Side-chain substitutions in a minibinder against a Streptomyces DUF6624 protein

The target was a DUF6624 domain-containing protein from Streptomyces.

Target sequence: MRELLAHEHPPAHQPDTTYTSGLSSPGPLNREVAALLCRLHQEGLTARTTRDRVPVKDELLTMVRWEQRATRELAQILHTYGWPGPAMVGDVAAEAAWWSVLMSDRYLDFQRFALHLLTEAVNHQRAPDRHLAYLTDRLLMHDGQPQLYGTQYVLLHDTTVHLHPVASLELLAERRHRAGLKHERRDADMHLLALTRGPLWGPRPASTLPASWRIR

Starting minibinder: MSDEELDEIIEFSKKVRKKVKEILEKFGDELSDEQKKFLESIAENVAYAELRDGPGKPFFFFI

Backbone model:
Amino acid sequence: MRELLAHEHPPAHQPDTTYTSGLSSPGPLNREVAALLCRLHQEGLTARTTRDRVPVKDELLTMVRWEQRATRELAQILHTYGWPGPAMVGDVAAEAAWWSVLMSDRYLDFQRFALHLLTEAVNHQRAPDRHLAYLTDRLLMHDGQPQLYGTQYVLLHDTTVHLHPVASLELLAERRHRAGLKHERRDADMHLLALTRGPLWGPRPASTLPASWRIR
Amino acid sequence: MSDEELDEIIEFSKKVRKKVKEILEKFGDELSDEQKKFLESIAENVAYAELRDGPGKPFFFFI
């Protein structure tokens, strides 16, 4: 659920009509891997869907167990085949794999391994720059470092939303452009932020809500 | 995960769901369908995101 809305860019990238080489020419290189990746993604969406109510404790525990199994399966796929880009598995499954890796925050060593694979894939034009930008920012955030592309936000326990600190704000628009992201952040798509009607919540993230609060 | 930690996660989820509901009621006519679905997704996923980092930790998401 969150992944669909947190992907304010996926509607603009899905379908990626400019490149569908894996599915549209002699068929996906690996249909079985594509099906596995899509199934893992769909299972995650289903497990998170409680719709109109707060989940009960058993549902939360079931999600933790599912995440462990799903991450093990995903890691096995990545270890066996490398990064599953569009030419290998098709655009839909590649997006699913990317999302599943982003959601694997409980398994940072796996995410770092996946970042290594994704970096190589992008360097050989086998995956979108956008995928690398998001995973790079995710891991910078987990390391307590400023992000590069402004893709990560944090919801604090006082229910306020903040952009995670960005390195060298003056270069942000250029970095986003090179990665195939929109020039400006999509503040209008963050309606918890709309209540402020101004700059992103709070002052810029230098002194009042530092990324280092994870470090304390 | 302790039972107390699960209780804290659930209570925060209730708080966020209430806030999202209030935003949708007050500003719903000014929001696109995509924007409404985004807010609903935050409310639906916050409890599961706190399971990853534990209660009282920031919820990290992306767009």
């Amino acid at each position: 659920m969150r992944e669909l809305l947190a992907h304010e860019h996926p509607p603009a990238h899905q379908p990626d009509t400019t490149y569908t080489s894996g599915l549209s020419s002699p068929g996906p290189l690996n249909r079985e891997v594509a099906a596995l990746l899509c199934r893992l993604h769909q299972e995650g969406l289903t497990a998170r869907t409680t719709r109109d109510r707060v989940p009960v404790k058993d549902e939360l525990l079931t999600m933790v167990r599912w995440e462990q199994r799903a991450t093990r399966e995903l890691a096995q796929i990545l270890h066996t085949y490398g990064w599953p880009g569009p030419a290998m598995v098709g655009d839909v499954a590649a997006e699913a794999a990317w999302w599943s890796v982003l959601m694997s925050d409980r398994y940072l060593d796996f995410q770092r391994f996946a970042l290594h694979l994704l970096t190589e894939a992008v360097n050989h034009q086998r995956a979108p720059d956008r995928h690398l930008a998001y995973l790079t920012d995710r891991l910078l955030m987990h390391d307590g470092q400023p992000q590069l592309y402004g893709t990560q936000y944090v919801l604090l326990h006082d229910t306020t939303v903040h952009l995670h600190p960005v390195a060298s704000l003056e270069l942000l628009a250029e970095r986003r452009h090179r990665a195939g992201l929109k020039h400006e952040r999509r503040d209008a798509d963050m309606h918890l932020l709309a209540l402020t009607r101004g700059p992103l919540w709070g002052p810029r993230p230098a002194s009042t809500l530092p990324a280092s609060w994870r470090i304390r | 995960m302790s039972d107390e930690e699960l209780d804290e996660i659930i209570e925060f989820s209730k708080k966020v769901r209430k806030k999202v509901k209030e935003i949708l009621e007050k500003f719903g006519d000014e929001l696109s369908d995509e924007q409404k679905k985004f807010l609903e997704s935050i409310a639906e996923n916050v409890a599961y995101a706190e399971l990853r980092d534990g209660p009282g930790k920031p919820f990290f998401f992306f767009i």

All structures and binding changes described here were computed predictions, and none was measured in the lab.

The first step, K37Y+A47F, seemed to hurt predicted binding. In the binder's second helix, Ala47 had rested against target Pro55. The larger Phe47 also reached target Val54 and Leu60, while Tyr37 only grazed target Trp99. The binder shifted, and its first helix lost contact with target Arg53 and Leu61, which may have outweighed the new packing. The starting design was retained.

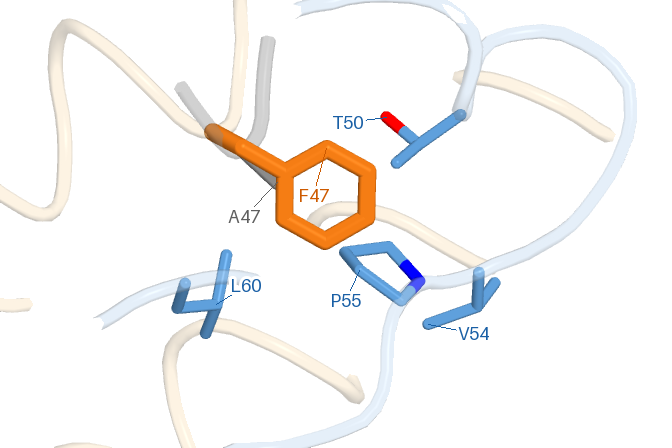
A47F near target Val54, Pro55 and Leu60, with the old side chain in gray, the new one in orange and target residues in blue. In every panel, a dashed line is a polar contact in that particular model; the text goes by what most predictions agree on, which may be fewer bonds.

In this binder, F27L+F60L did not appreciably alter predicted binding. Leu27, in the first helix, still met target Leu195. Leu60, in the binder's short strand, kept target Met141 but gave up Val154, Trp213 and a backbone hydrogen bond to Arg138. Neither ring appeared essential. As with any tie, the substitutions were not carried forward.

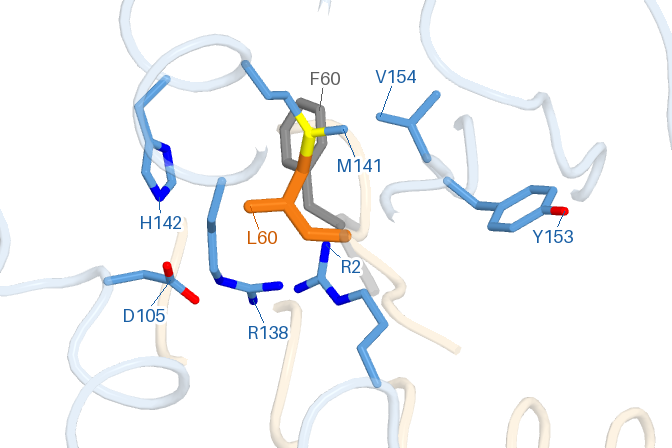
F60L with target Arg138, Met141 and Val154.

For Y48F+F61Y, modelled binding came out level with the starting design. Binder Phe48 preserved the tyrosine's packing against target Arg48, Pro55, Leu60 and Met63, suggesting that the ring mattered more than its hydroxyl. On the strand, Tyr61 lost its side-chain packing but held its backbone hydrogen bond with target Tyr153.

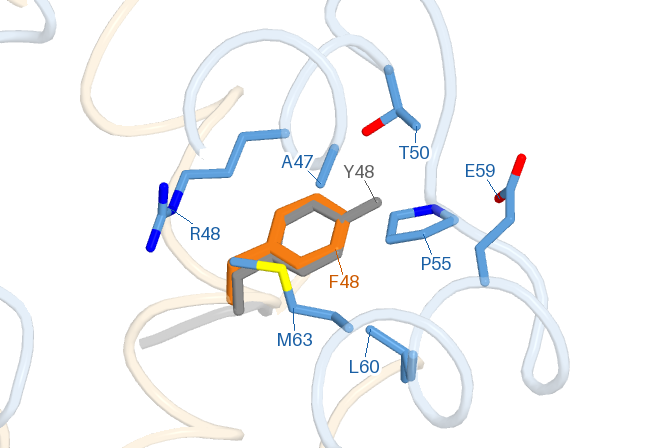
Y48F among target Arg48, Thr50, Pro55, Leu60 and Met63.

Predicted binding after Q35L+I63P improved. In the second helix, Gln35 had hydrogen-bonded to the backbone of target Ala188, whereas Leu35 lay against target Asp189 and Leu193, the latter a natural partner for a greasy side chain. At the binder's tip, Pro63 gave up the isoleucine's backbone hydrogen bonds to target Tyr134 and Thr151. The pose changed, and binder Phe61 settled against the hydrophobic target residues Trp99, Leu102 and Tyr134. That rearrangement may explain the gain, though neither substitution was tested alone. This became the best design so far.

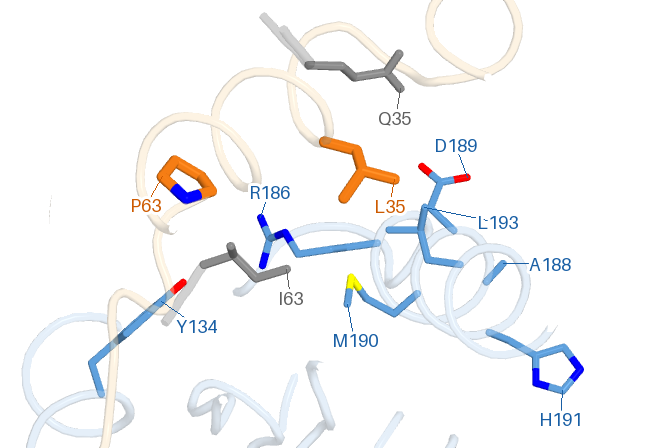
Q35L+I63P with target Tyr134, Arg186, Ala188, Asp189 and Leu193.

The K19R+G56E change seemed to do nothing for predicted binding. In the first helix, Arg19 leaned on target Thr159 where lysine had made hydrogen bonds, and Glu56 in the binder's loop only brushed target His157. A salt bridge appeared between binder Glu44 and target Arg51, without a net benefit.

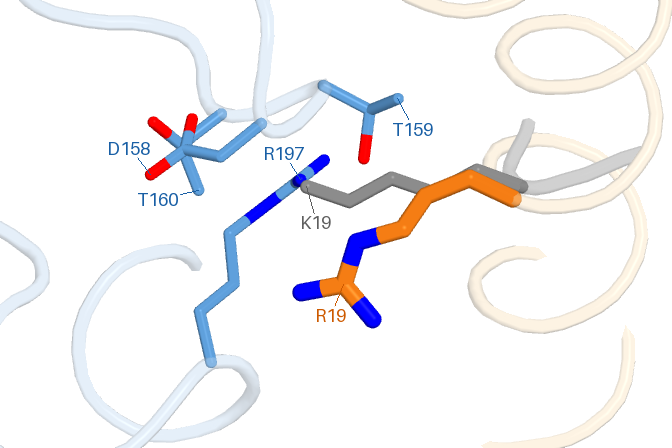
K19R beside target Asp158, Thr159 and Thr160.

I42Y+P55L sharply reduced predicted binding and was discarded. Ile42, in the second helix, had made only glancing contact with target Leu155 and Val161, as had the binder's loop residue Pro55 with target His157. The variant could not be placed reliably on the target, so there were no new contacts to explain the loss.

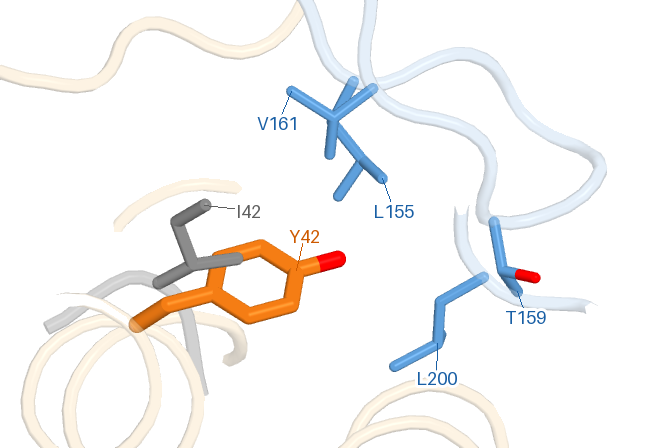
I42Y near target Leu155, Val161 and Leu200.

When binding was modelled for K19S+I42Q, the result was a large loss relative to the best design so far. Binder Lys19 had hydrogen-bonded to target Thr159, but the earlier arginine variant had shed those bonds at no net cost. With the pose again uncertain, suspicion fell on binder position 42.

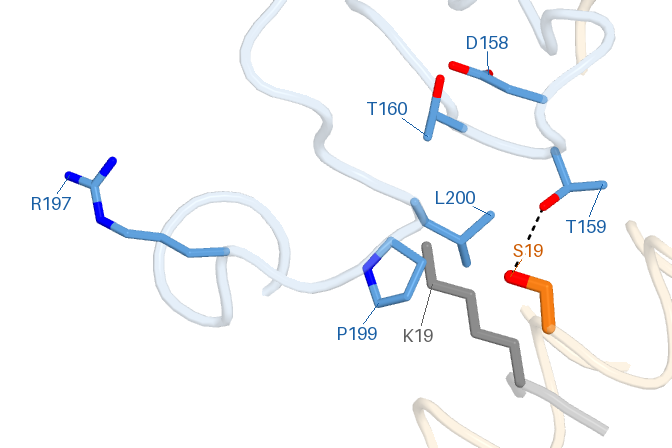
K19S near target Asp158, Thr159 and Leu200.

Predicted binding after I42Q+G56I also fell steeply, and no dependable pose emerged. Replacing the flexible loop residue Gly56 could have contributed, although glutamate had been tolerated there. The common thread in these three steps was the removal of binder Ile42. Since it hardly met the target, it may have supported the binder's own fold, but it was never changed alone.

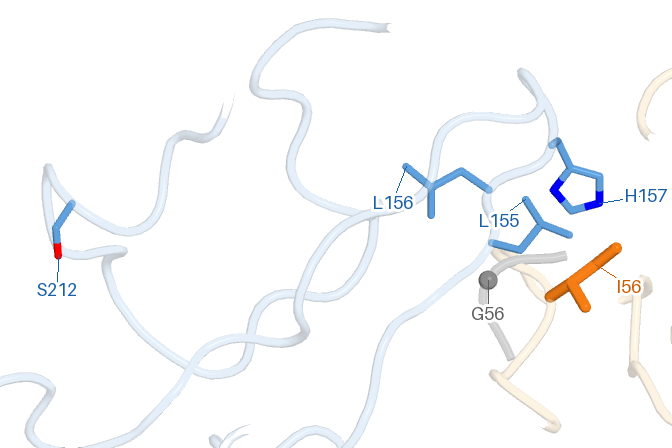
G56I near target Leu155, Leu156 and His157.

The K57Y+F60M change appeared to leave predicted binding where it was. In the loop, Tyr57 formed a backbone hydrogen bond with target Leu155. Binder Phe60 had only skimmed target Tyr153, whereas Met60 reached a patch including target Leu102, Met103 and Tyr134. However, binder Phe61 lost target Trp99 and Leu102, so one hydrophobic side chain seemed largely to have taken over from its neighbor.

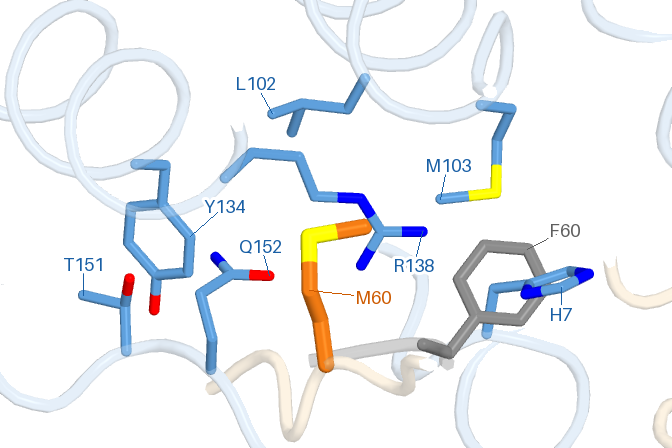
F60M with target Leu102, Met103, Tyr134 and Arg138.

In this binder, D7S+F38I reduced predicted binding and was dropped. In the first helix, neutral Ser7 could not maintain the aspartate's salt bridge to target Lys57. In the second, Ile38 lost the phenylalanine's packing against target Tyr153 and Met190, and the pose moved. Either the missing charge or the missing ring could have been responsible.

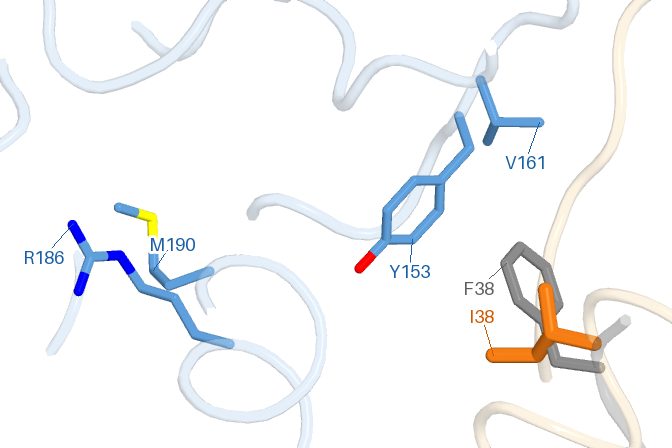
F38I near target Tyr153 and Met190.

Modelling the F27H+D53F variant gave a gain in binding over the best design so far. Binder Asp53, at the end of the second helix, had sat close to another negative charge, target Asp105. Phe53 removed that pairing and spread its ring against target Asp105, Arg138, Met141 and His142. His27 gave up the old contact with target Thr196, while binder Tyr48 gained a hydrogen bond to target Thr50. Exchanging repulsion for packing was a plausible explanation, though the substitutions were not separated. Both were carried forward alongside Q35L+I63P.

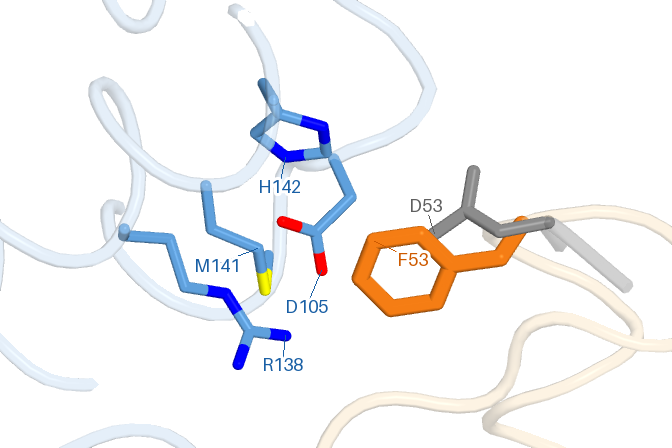
D53F with target Asp105, Arg138, Met141 and His142.

Predicted binding after F53D+F61I was reduced. Restoring the binder's aspartate erased the packing at position 53. Ile61 made only faint contacts where Phe61 had nestled among target Trp99, Leu102, Met103, Tyr134 and Arg138. The result fit a useful role for Phe53, but two rings had been removed together. Both phenylalanines stayed in the design.

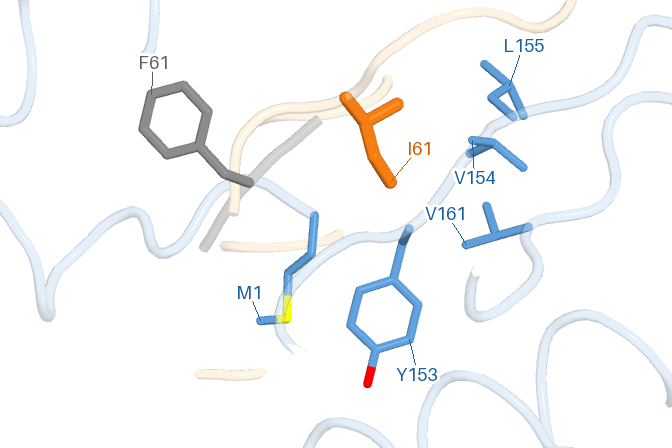
F61I with target Tyr153, Val154 and Leu155, the old binder overlaid on the new pose.

The R17I+E44W change seemed to hurt predicted binding badly. From the first helix, Arg17 had hydrogen-bonded to the backbone of target Arg51 and Arg53, which an isoleucine side chain cannot do. In the second helix, Trp44 kept the glutamate's contact with target Arg51 and added Pro55 and Glu59, but the binder shifted and its Tyr48 lost the bond to target Thr50. A lost polar anchor, the added bulk or both may have been at fault, and the pair was rejected.

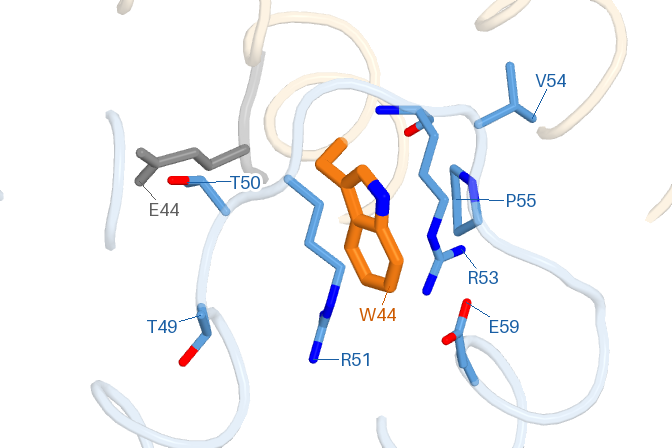
E44W near target Arg51, Pro55 and Glu59.

L35K+F61D did not noticeably alter predicted binding. Binder Lys35 met target His191 in place of the leucine's hydrophobic partners, and Asp61 lost nearly all the phenylalanine's packing. The binder repositioned, picking up contacts that included a hydrogen bond from its Glu50 to target His157. These may have compensated, but the contacts did not fully explain the tie. The variant was not kept, though it suggested that Phe61 was less essential than it looked.

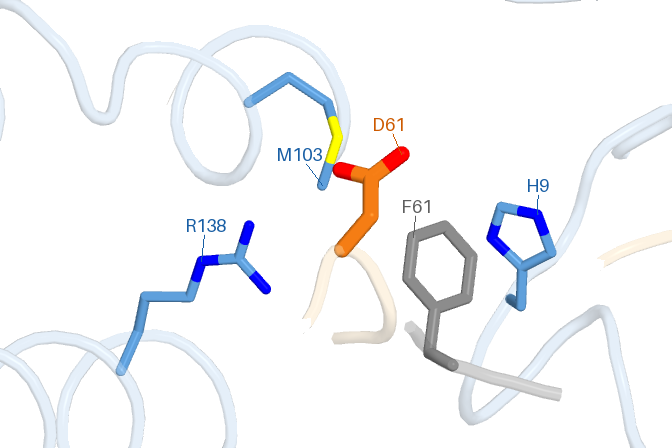
F61D with target Met103 and Arg138, the old binder overlaid on the new pose.

For V16R+F62H, computed binding fell short of the best design so far. In the first helix, Val16 had packed against target Leu155, which the long, charged Arg16 merely grazed. Near the binder's end, His62 touched target Tyr134 but lacked the earlier backbone hydrogen bonds to it and to target Arg186. Either substitution could have driven the accompanying shift in pose.

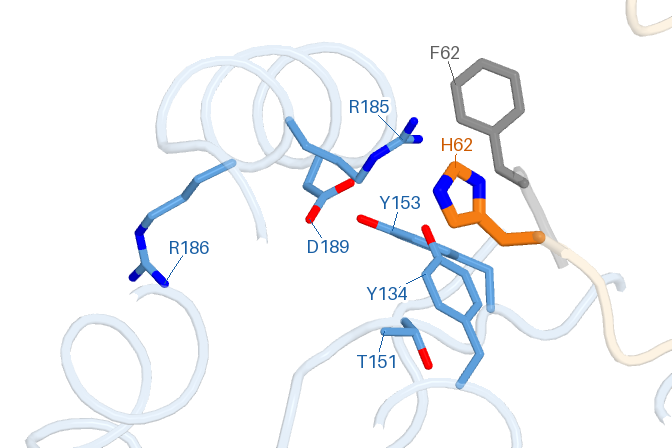
F62H near target Tyr134, Tyr153 and Arg186.

Predicted binding after L51Q+R52D was weaker. In the second helix, Leu51 had fitted a hydrophobic patch of target Leu60, Met63 and Val64, while polar Gln51 found no stable contact. Binder Arg52 had formed a salt bridge with target Asp105, and Asp52 put a like charge there instead. Both looked like poor chemical matches, and neither was kept.

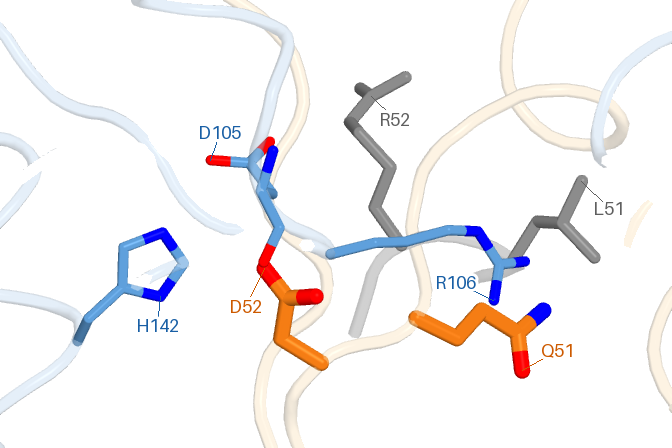
L51Q+R52D with target Asp105, Arg106 and His142, the old binder overlaid on the new pose.

The F12Q+G56A change appeared to hurt predicted binding and was set aside. In the first helix, Gln12 hydrogen-bonded to the backbone of target Leu156 and His157 but lost the ring's packing against Leu155. Binder Ala56 lost the glycine's light contacts with the same stretch. The new polar bonds may not have repaid the lost hydrophobic contact, though a stiffer loop could also have mattered.

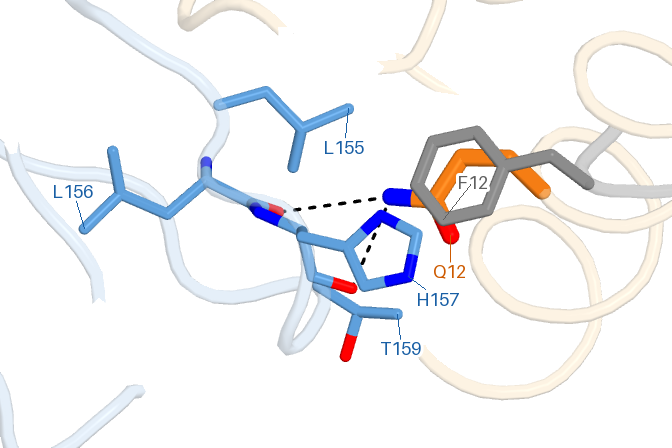
F12Q beside target Leu155, Leu156 and His157.

In this binder, K15R+F59Y boosted predicted binding. In the first helix, Lys15 had simply rested on target Thr159, whereas Arg15 hydrogen-bonded to both the backbone and side chain of target His157. On the strand, Tyr59 kept the phenylalanine's contacts with target Met141 and Val154, added Tyr153 and His164, and hydrogen-bonded to that histidine. Adding polar bonds while retaining the ring probably helped, although the credit could not be divided. Both substitutions were kept.

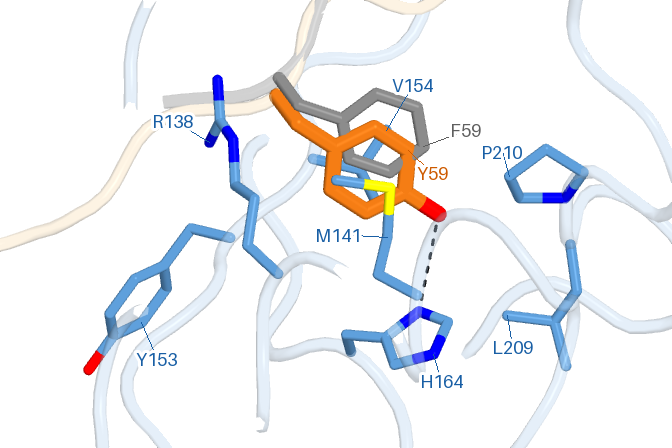
F59Y among target Met141, Tyr153, Val154 and His164.

The best design overall therefore carried K15R+F27H+Q35L+D53F+F59Y+I63P. It was predicted to bind far better than the starting design, with a confidently modelled interface.

Final sequence: MSDEELDEIIEFSKRVRKKVKEILEKHGDELSDELKKFLESIAENVAYAELRFGPGKPYFFFP

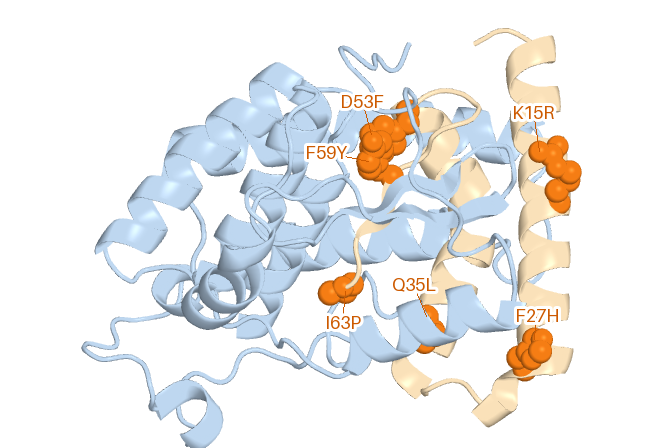
The whole final complex, with the target in pale blue, the binder in pale orange and side chains that differ from the start as orange spheres.

Against this target, the predictions favored hydrophobic packing supported by well-placed polar bonds. Binder Leu6, Ile10, Tyr48 and Leu51 covered the target surface from Val54 to Val64, with a small Ala47 alongside and either tyrosine or phenylalanine at binder position 48. Binder Phe12 and Val16 supplied nonpolar contact with target Leu155, and binder Phe38 met target Tyr153. The favored polar partners were an acid at binder position 7 for target Lys57, arginine at 17 for the backbone of target Arg51 and Arg53, and arginine at 52 for target Asp105. The predicted gains came from pairs of binder residues: Leu35 near target Leu193 together with a terminal proline, Phe53 near target Met141 together with His27, and the hydrogen-bonding Arg15 and Tyr59 facing target His157 and His164.

The predictions argued against acids facing target Asp105, polar replacements for binder Phe12, Val16 or Leu51, and bulky rings at binder positions 44 and 47, although all of this evidence came from paired substitutions. Binder positions 60 and 61 were more forgiving than their contacts implied. Binder Ile42 appeared best left alone, since every variant that replaced it fared far worse despite its slight contact with the target.